The starting design was a helical minibinder of 77 residues, and its target was a DNA-binding response regulator of the OmpR family from Microvirga, possibly just one domain of that protein.

Target sequence: MRILILEDDPAIAFDLQAILEGEGHEIVDSVSSLAEVYEHIDDDLDCALLDIDVVGGKSFGVAEMLMERHIPFAFVSASNPSDLPCNLQEAAFVAKPFEERALLRAVMDIAPHQFPC

Starting binder sequence: SIENSAEKFLNLLERAILRLDPIEMVESYIVTLLKFFRRMKRKGMYTPRVRRLEKFLKRLIKMFKRKYGVGGWRPPQ

In silico complex, binder last:
């Protein structure tokens, strides 16, 4: 899968990338700011992994934009999922600190999101 | 590639040590890289290039101990 990472902690960003590339996924980019996400919106993404608190603020606006474009995503955050805005409460969520298996399961569960015909 | 990503992160670690960034940040970077190399060995991806990158980390750990005055430092676990 082609995956965008939004994470401003370099160690966490590298850990995510190493886990996912080790399973054969492609990391299109790992960006640290909300503004940089918009540079990749046309890059044919299969999904995105979003930290909530990054450079530029909270990622909720980016999450809403991805929903509008039908791009699957999961939050990867230390925040409490009950603190998400109402329209994002059903979004996939991976708590930090995370286990490798939990991350990989979440990624497989969100993309591709289509039923077999 | 994962090797290119690891090399970029090693260069980031080197710069952090030279700047004397907070010790907790530098320790976090070292721990993350140690986990990476264990994963590469476990998955059979410990190529000659990955081995050379691990040698670079070992040199950076020695530099870290010297510059921060922590000669007795051991990685967690």
């Amino acid at each position: 899968m082609r995956i965008l990472i939004l994470e401003d902690d370099p160690a966490i960003a590298f850990d995510l990338q190493a886990i996912l590339e080790g399973e054969g996924h492609e990391i299109v980019d790992s960006v640290s700011s909300l503004a940089e996400v918009y540079e990749h919106i046309d890059d044919d993404l299969d999904c995105a992994l979003l930290d909530i608190d990054v450079v530029g603020g909270k990622s909720f606006g980016v999450a809403e934009m991805l929903m509008e474009r039908h791009i699957p995503f999961a939050f990867v955050s230390a925040s409490n999922p009950s603190d998400l805005p109402c329209n994002l409460q059903e979004a996939a969520f991976v708590a930090k600190p995370f286990e490798e298996r939990a991350l990989l399961r979440a990624v497989m569960d969100i993309a591709p999101h289509q039923f077999p015909c | 590639s994962i090797e290119n990503s690891a090399e970029k992160f090693l260069n980031l670690l080197e710069r952090a040590i030279l700047r004397l960034d907070p010790i907790e940040m530098v320790e976090s970077y070292i721990v993350t890289l140690l986990k990476f190399f264990r994963r590469m060995k476990r998955k059979g991806m410990y190529t000659p290039r990955v081995r050379r990158l691990e040698k670079f980390l070992k040199r950076l750990i020695k530099m870290f101990k010297r510059k921060y005055g922590v000669g007795g430092w051991r990685p967690p676990q």

All structures and outcomes described here came from computer prediction, and none was tested at the bench.

The binder laid its first two helices against a helical patch of the target. At the center, binder residues S5, A6, F9, T32, L33 and F36 surrounded target F14. Toward one end, binder F9 and L12 rested on target P10, while binder F9, Y29 and T32 covered target A11. Toward the other, binder I2 lay against target Q17, A18 and E21 and made a backbone hydrogen bond with E21. Binder F36 also reached target A18, and binder S5 hydrogen bonded to target Q17.

Along helix 2, basic side chains formed salt bridges with the target's acids: K35 with D15, R39 with D15 and E100, R42 with E100, and K43 with E23. Each variant was made from, and compared with, the best design so far, called the incumbent.

## Variant 1: S5N+A6P

S5N+A6P was predicted to bind far more weakly than the starting design. The variant could not be placed reliably on the target. Both original helix 1 residues had touched target F14, and the serine had also hydrogen bonded to target Q17. Proline lacks a backbone amide hydrogen and can distort a helix, while asparagine needs more room than serine. Either could have disturbed this close approach.

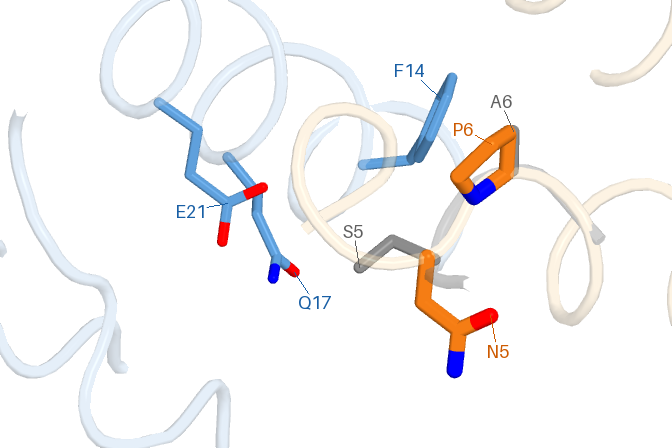
S5N+A6P is laid onto the earlier design's pose near target F14, Q17 and E21, with old side chains gray, new ones orange and target residues blue. Only one of the repeated predictions is pictured each time, with dashes for its possible hydrogen bonds; the text goes by what most predictions agree on, which may be fewer bonds.

## Variant 2: I2H+L33I

With I2H+L33I, predicted binding was weaker. Histidine kept the backbone hydrogen bond to target E21 but gave up the isoleucine's packing against target Q17, A18 and E21. In helix 2, binder I33 still met target F14. The lost packing at position 2 was a plausible cause, although a branched isoleucine may also have fitted position 33 less well than leucine.

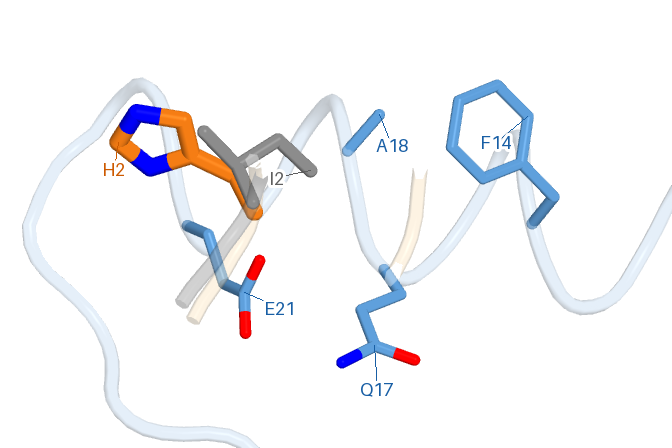
I2H is shown with target F14, Q17, A18 and E21.

## Variant 3: I2M+S28M

I2M+S28M left predicted binding about the same. Binder M2 retained the backbone hydrogen bond and lay against target E21 and G22, away from Q17 and A18. In helix 2, binder M28 settled onto target A11, which the serine had only grazed. Meanwhile, binder S5 lost its hydrogen bond to target Q17. Gains and losses may have canceled, and the starting design remained the incumbent.

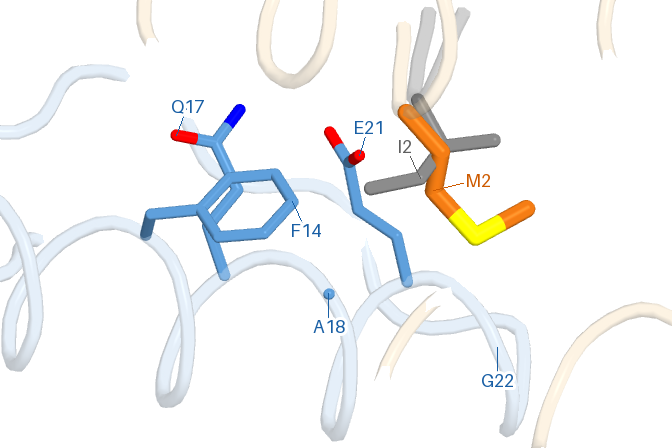
I2M is shown with target F14, Q17, A18, E21 and G22.

## Variant 4: L33W+F36K

L33W+F36K came out far behind in the prediction. No dependable binding arrangement emerged. Both edits fell in the hydrophobic center, where binder L33 and F36 had enclosed target F14 and F36 had also covered target A18. Tryptophan may have been too bulky, and lysine brought a charge to a nonpolar surface, but their effects could not be separated.

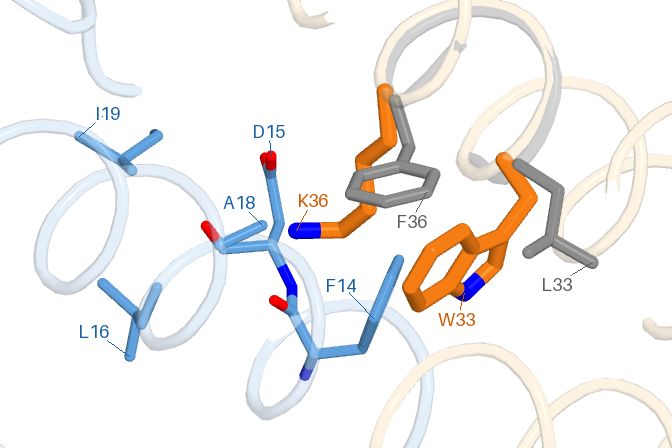
L33W+F36K is laid onto the earlier design's pose beside target F14, D15, L16, A18 and I19.

## Variant 5: R42F+K43N

The R42F+K43N variant was predicted to bind worse. The salt bridges from binder R42 to target E100 and from binder K43 to target E23 both disappeared, and neither replacement held a lasting contact. Binder I2 gained packing against target F14. Removing both positive charges from the end of helix 2 probably left the target's acidic rim poorly matched.

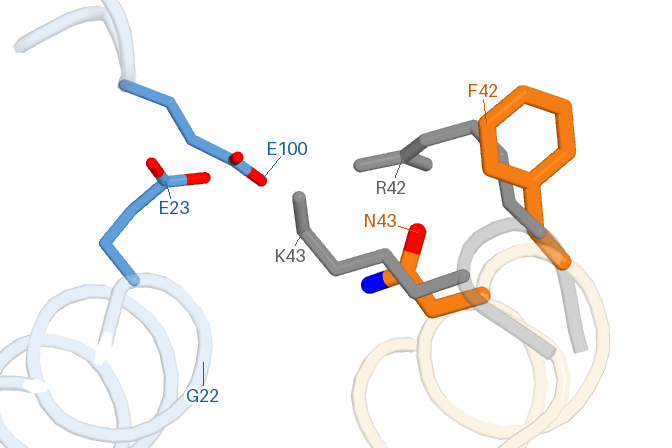
R42F+K43N is shown with target G22, E23 and E100.

## Variant 6: F9S+S28I

F9S+S28I was predicted to impair binding severely. The variant's position on the target became uncertain. Binder F9 had spanned target P10, A11 and F14, a nonpolar surface that a small, polar serine could hardly cover. That loss seemed the likelier cause, since binder S28 had been marginal to the interface, although a clash from the new isoleucine could not be excluded.

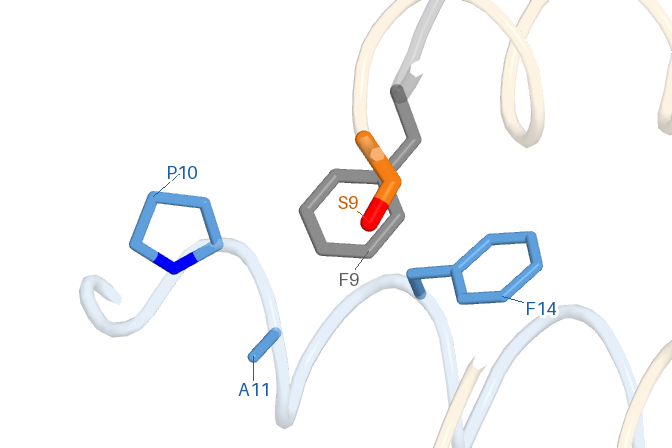
F9S is shown with target P10, A11 and F14.

## Variant 7: S1Y+L12N

Predicted binding was much weaker for S1Y+L12N. Here too, no trustworthy pose was found. Binder S1, at the tip of the chain, had only brushed target E21, whereas binder L12 had rested on target P10. Asparagine is a poor partner for proline's nonpolar ring and favors helices less than leucine does, so it may have loosened this end of the interface. The tyrosine's share was unknown.

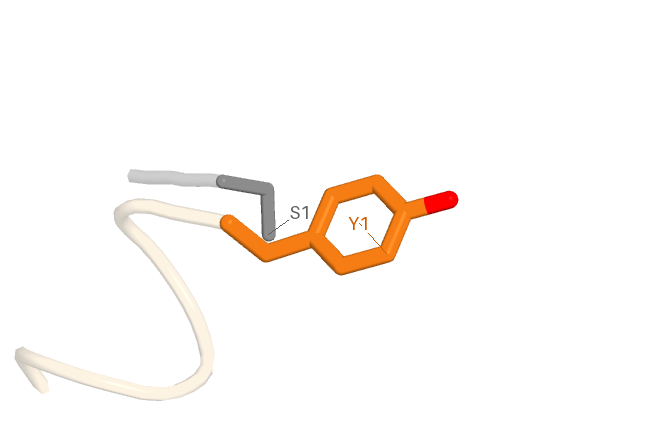
S1Y is shown with no target residue near enough to be drawn.

## Variant 8: I2F+R42N

I2F+R42N came out roughly level with the incumbent in the prediction and was not carried forward. Binder F2 kept the backbone hydrogen bond and the packing at target E21, but left Q17 and A18, while binder S5 moved against target Q17. Binder N42 lost the salt bridge to target E100, and binder K43 formed one in its place. This substitution suggested why losing R42 could be tolerated here, whereas variant 5 had removed the neighboring lysine too.

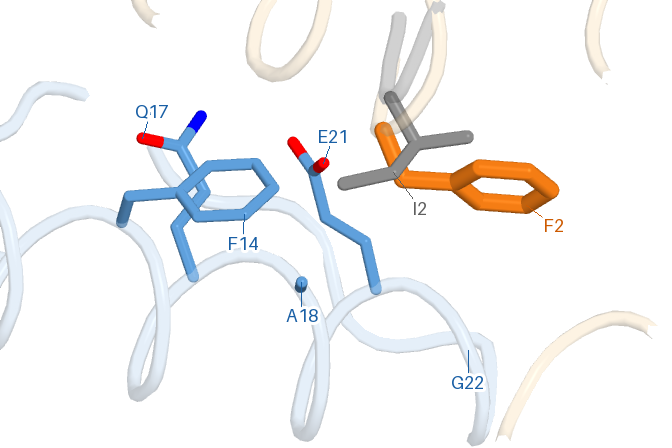
I2F is shown with target F14, Q17, A18, E21 and G22.

## Variant 9: L12F+K35E

L12F+K35E was predicted to bind more weakly. Binder F12 covered target P10 as the leucine had, but binder E35 lost the lysine's salt bridge with target D15. Target E100 also changed partners, from binder R39 to K43. The charge reversal was the stronger suspect, because it placed an acid where it could repel the target's aspartate.

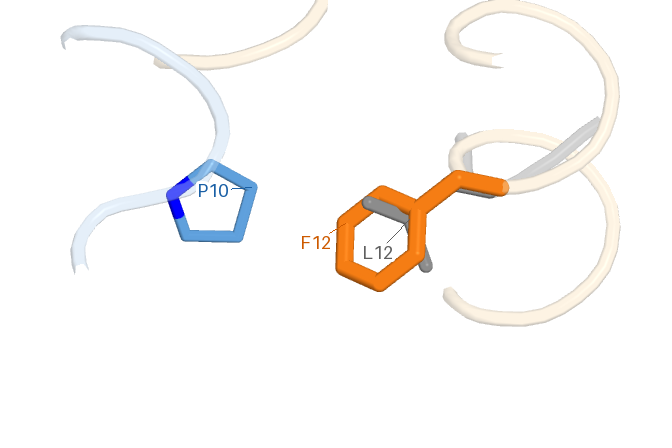
L12F is shown with target P10.

## Variant 10: F9I+S28A

For F9I+S28A, the prediction was much weaker binding. Binder I9 still touched target P10 and F14 but no longer reached A11, which binder A28, like the serine before it, only skimmed. The surroundings shifted as well: binder I2 exchanged packing at target E21 for F14, and binder R39 replaced F36 against target A18. Hydrophobicity alone seemed insufficient at position 9, where a broad, flat ring may have helped seat both helices.

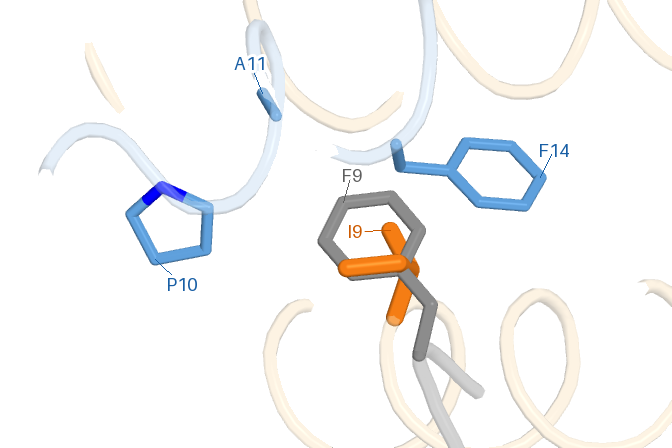
F9I is shown with target P10, A11 and F14.

## Variant 11: F36L+R42N

F36L+R42N fell far behind in the prediction. It yielded no credible placement on the target. Although R42N removed the arginine that had paired with target E100, that edit had been tolerated in variant 8, so suspicion fell mainly on F36L. Leucine is nonpolar but smaller than phenylalanine, and it probably could not fill the space over target F14 and A18.

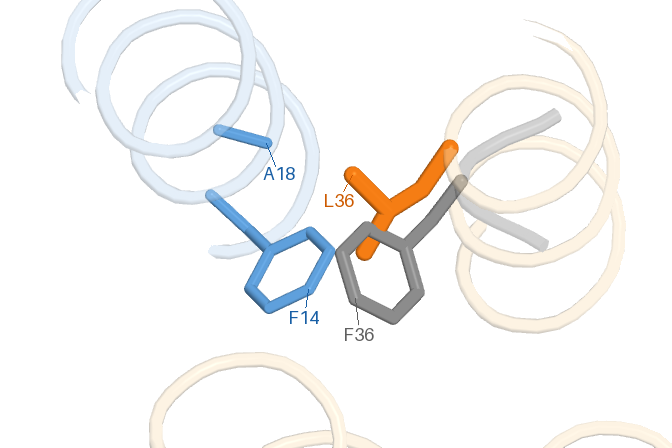
F36L is shown with target F14 and A18.

## Variant 12: S1N+L12F

S1N+L12F made no clear difference to predicted binding, and the incumbent stayed. Binder N1 remained on the fringe of target E21, and binder F12 took over the leucine's contact with target P10. Position 12 thus appeared to accept either large hydrophobic side chain, which supported K35E as the cause of the setback in variant 9.

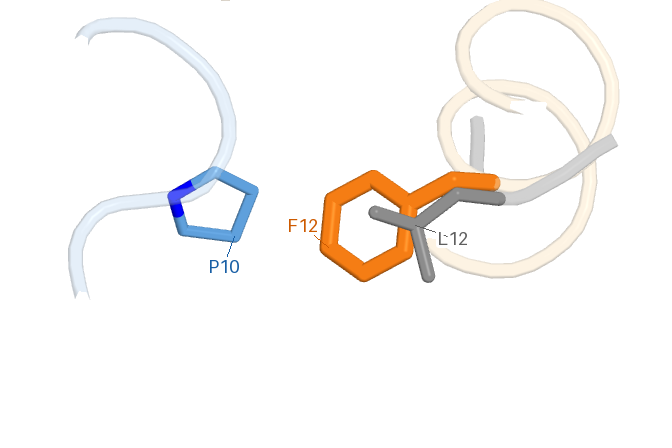
L12F is shown with target P10.

## Variant 13: T32S+F56R

T32S+F56R was predicted to bind more tightly and became the incumbent. Binder T32 had lain against target A11 and F14. The serine instead hydrogen bonded to the backbone of target A11 and to target D15, perhaps because losing a methyl group let the hydroxyl turn toward them. Binder S5 gained a hydrogen bond to target E21 and lost its packing against F14.

Position 56, in binder helix 3, stayed clear of the target before and after. The new hydrogen bonds offered the most direct explanation, but the arginine might have contributed through the fold or through attraction to an acidic target.

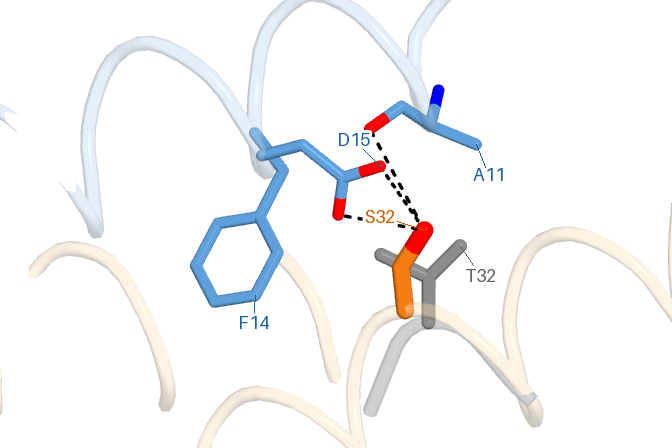
T32S is shown with target A11, F14 and D15.

## Variant 14: M45R+V50L

Against the new incumbent, M45R+V50L was predicted to impair binding. Binder R45, in the loop after helix 2, made a hydrogen bond to the backbone of target G22 where the methionine had made no regular contact. Position 50, in binder helix 3, remained away from the target. The contacts did not explain the decline, though either edit might have disturbed the binder's own packing.

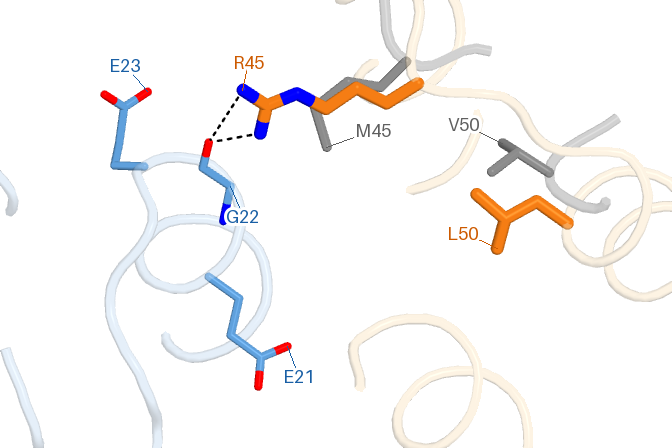
M45R+V50L is shown with target E21, G22 and E23.

## Variant 15: L12F+L18K

Predicted binding was stronger with L12F+L18K, and both edits were carried forward. Binder F12 again rested on target P10, while binder F9 lost its contact with target A11. Neither leucine nor lysine at position 18 of helix 1 engaged the target, so no new contact accounted for the gain. L12F had brought no clear benefit in variant 12, which hinted at a role for the added positive charge, but the background had also changed since then.

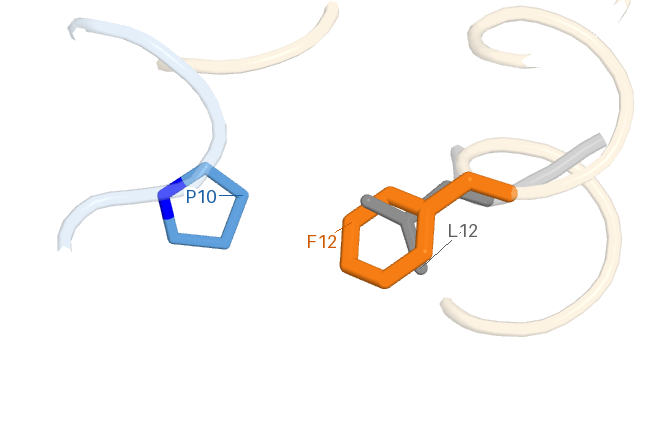
L12F is shown with target P10.

## Variant 16: F9M+K43E

The F9M+K43E variant was predicted to bind far worse. Binder M9 touched target P10 and F14 as the phenylalanine had, but binder E43 lost the salt bridge with target E23. Binder Y29 came away from target P10 and binder F36 from target A18, while binder S5 traded its hydrogen bond to target E21 for packing against F14. A flexible methionine may have braced the center less well than the ring, and the glutamate may have been repelled by the acidic rim.

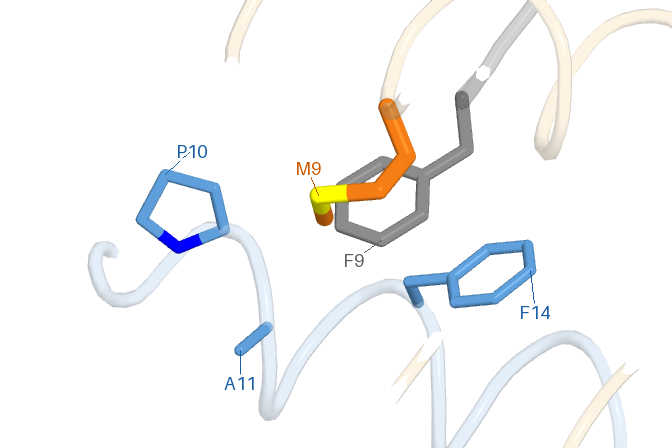
F9M is shown with target P10, A11 and F14.

## Variant 17: S32G+R42L

S32G+R42L was predicted to impair binding greatly. Binder G32 lost the serine's packing against target A11 and its hydrogen bonds to A11 and D15, leaving only a glancing contact with target F14. Binder L42 could not keep the salt bridge to target E100, although binder R39 gained one with target D15. Since losing R42 had once been tolerated, glycine seemed the larger problem: it removed the hydroxyl and also tends to destabilize helices.

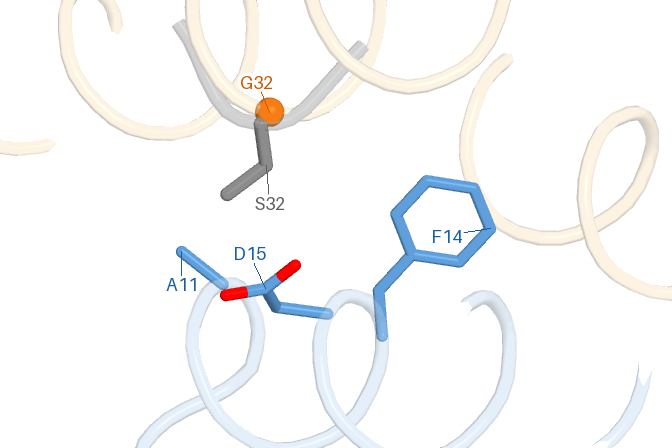
S32G is shown with target A11, F14 and D15.

## Variant 18: S1N+I2V

S1N+I2V came out ahead in the prediction and replaced the incumbent. Binder N1, like the serine, only brushed target E21. Binder V2 kept the isoleucine's packing against target A18 and E21 and restored the backbone hydrogen bond to E21, which the incumbent had lacked. Binder S5 gained packing against target Q17, while binder R39 lost its salt bridge with target E100. The shorter valine may have let helix 1 sit closer, though neither edit was tested alone.

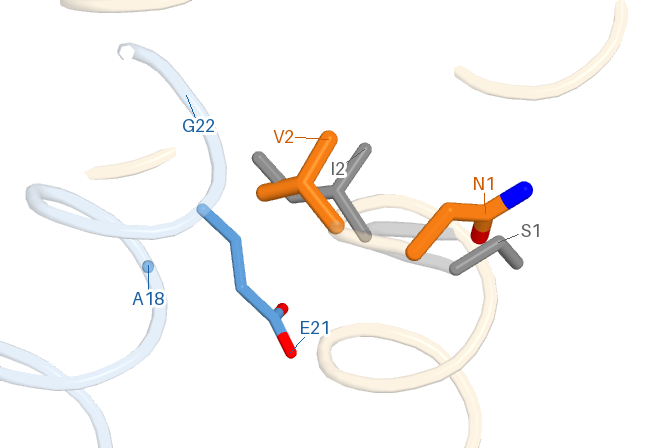
S1N+I2V is shown with target A18, E21 and G22.

## What the predictions favored

Variant 18 was the best design overall. It carried S1N+I2V+L12F+L18K+T32S+F56R, had a confidently modelled interface, and was predicted to bind far more tightly than the start.

Final binder sequence: NVENSAEKFLNFLERAIKRLDPIEMVESYIVSLLKFFRRMKRKGMYTPRVRRLEKRLKRLIKMFKRKYGVGGWRPPQ

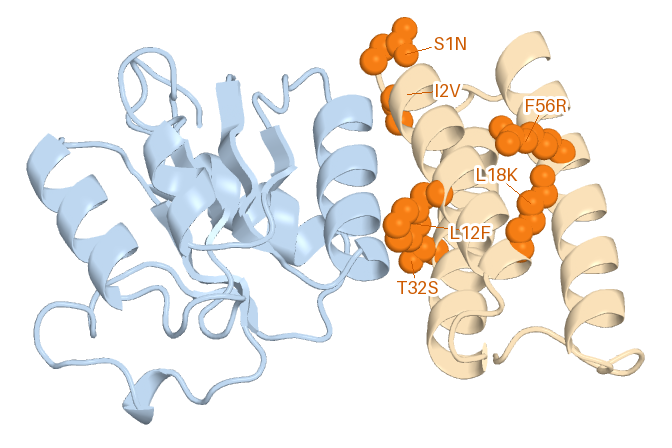
The whole final complex is shown with the target pale blue, the binder pale orange and the side chains that differ from the start as orange spheres.

Because edits came in pairs, the preferences at single positions remained inferences. Above all, the predictions favored a close nonpolar fit around target P10, A11, F14 and A18. Binder F9 and F36 supplied the central aromatic rings, supported by A6, Y29, L33 and a large hydrophobic residue at position 12. Every variant that replaced either central phenylalanine fared much worse, even when the substitute was hydrophobic.

Beside this center, the predictions favored small side chains: binder S32 bonding to target A11 and D15, binder S5 to target Q17 and E21, and a compact valine at the fairly tolerant position 2. The acidic rim suited positive charges, with binder K35 facing target D15, K43 facing E23 and the more dispensable R42 facing E100. Binder R39 ended up against target I19.

The changes to avoid, by these predictions, were the loss of either central ring, acids at binder positions 35 or 43, removal of both charges at 42 and 43, a small polar residue at 12, a very bulky one at 33, and proline or glycine where the helices met the target.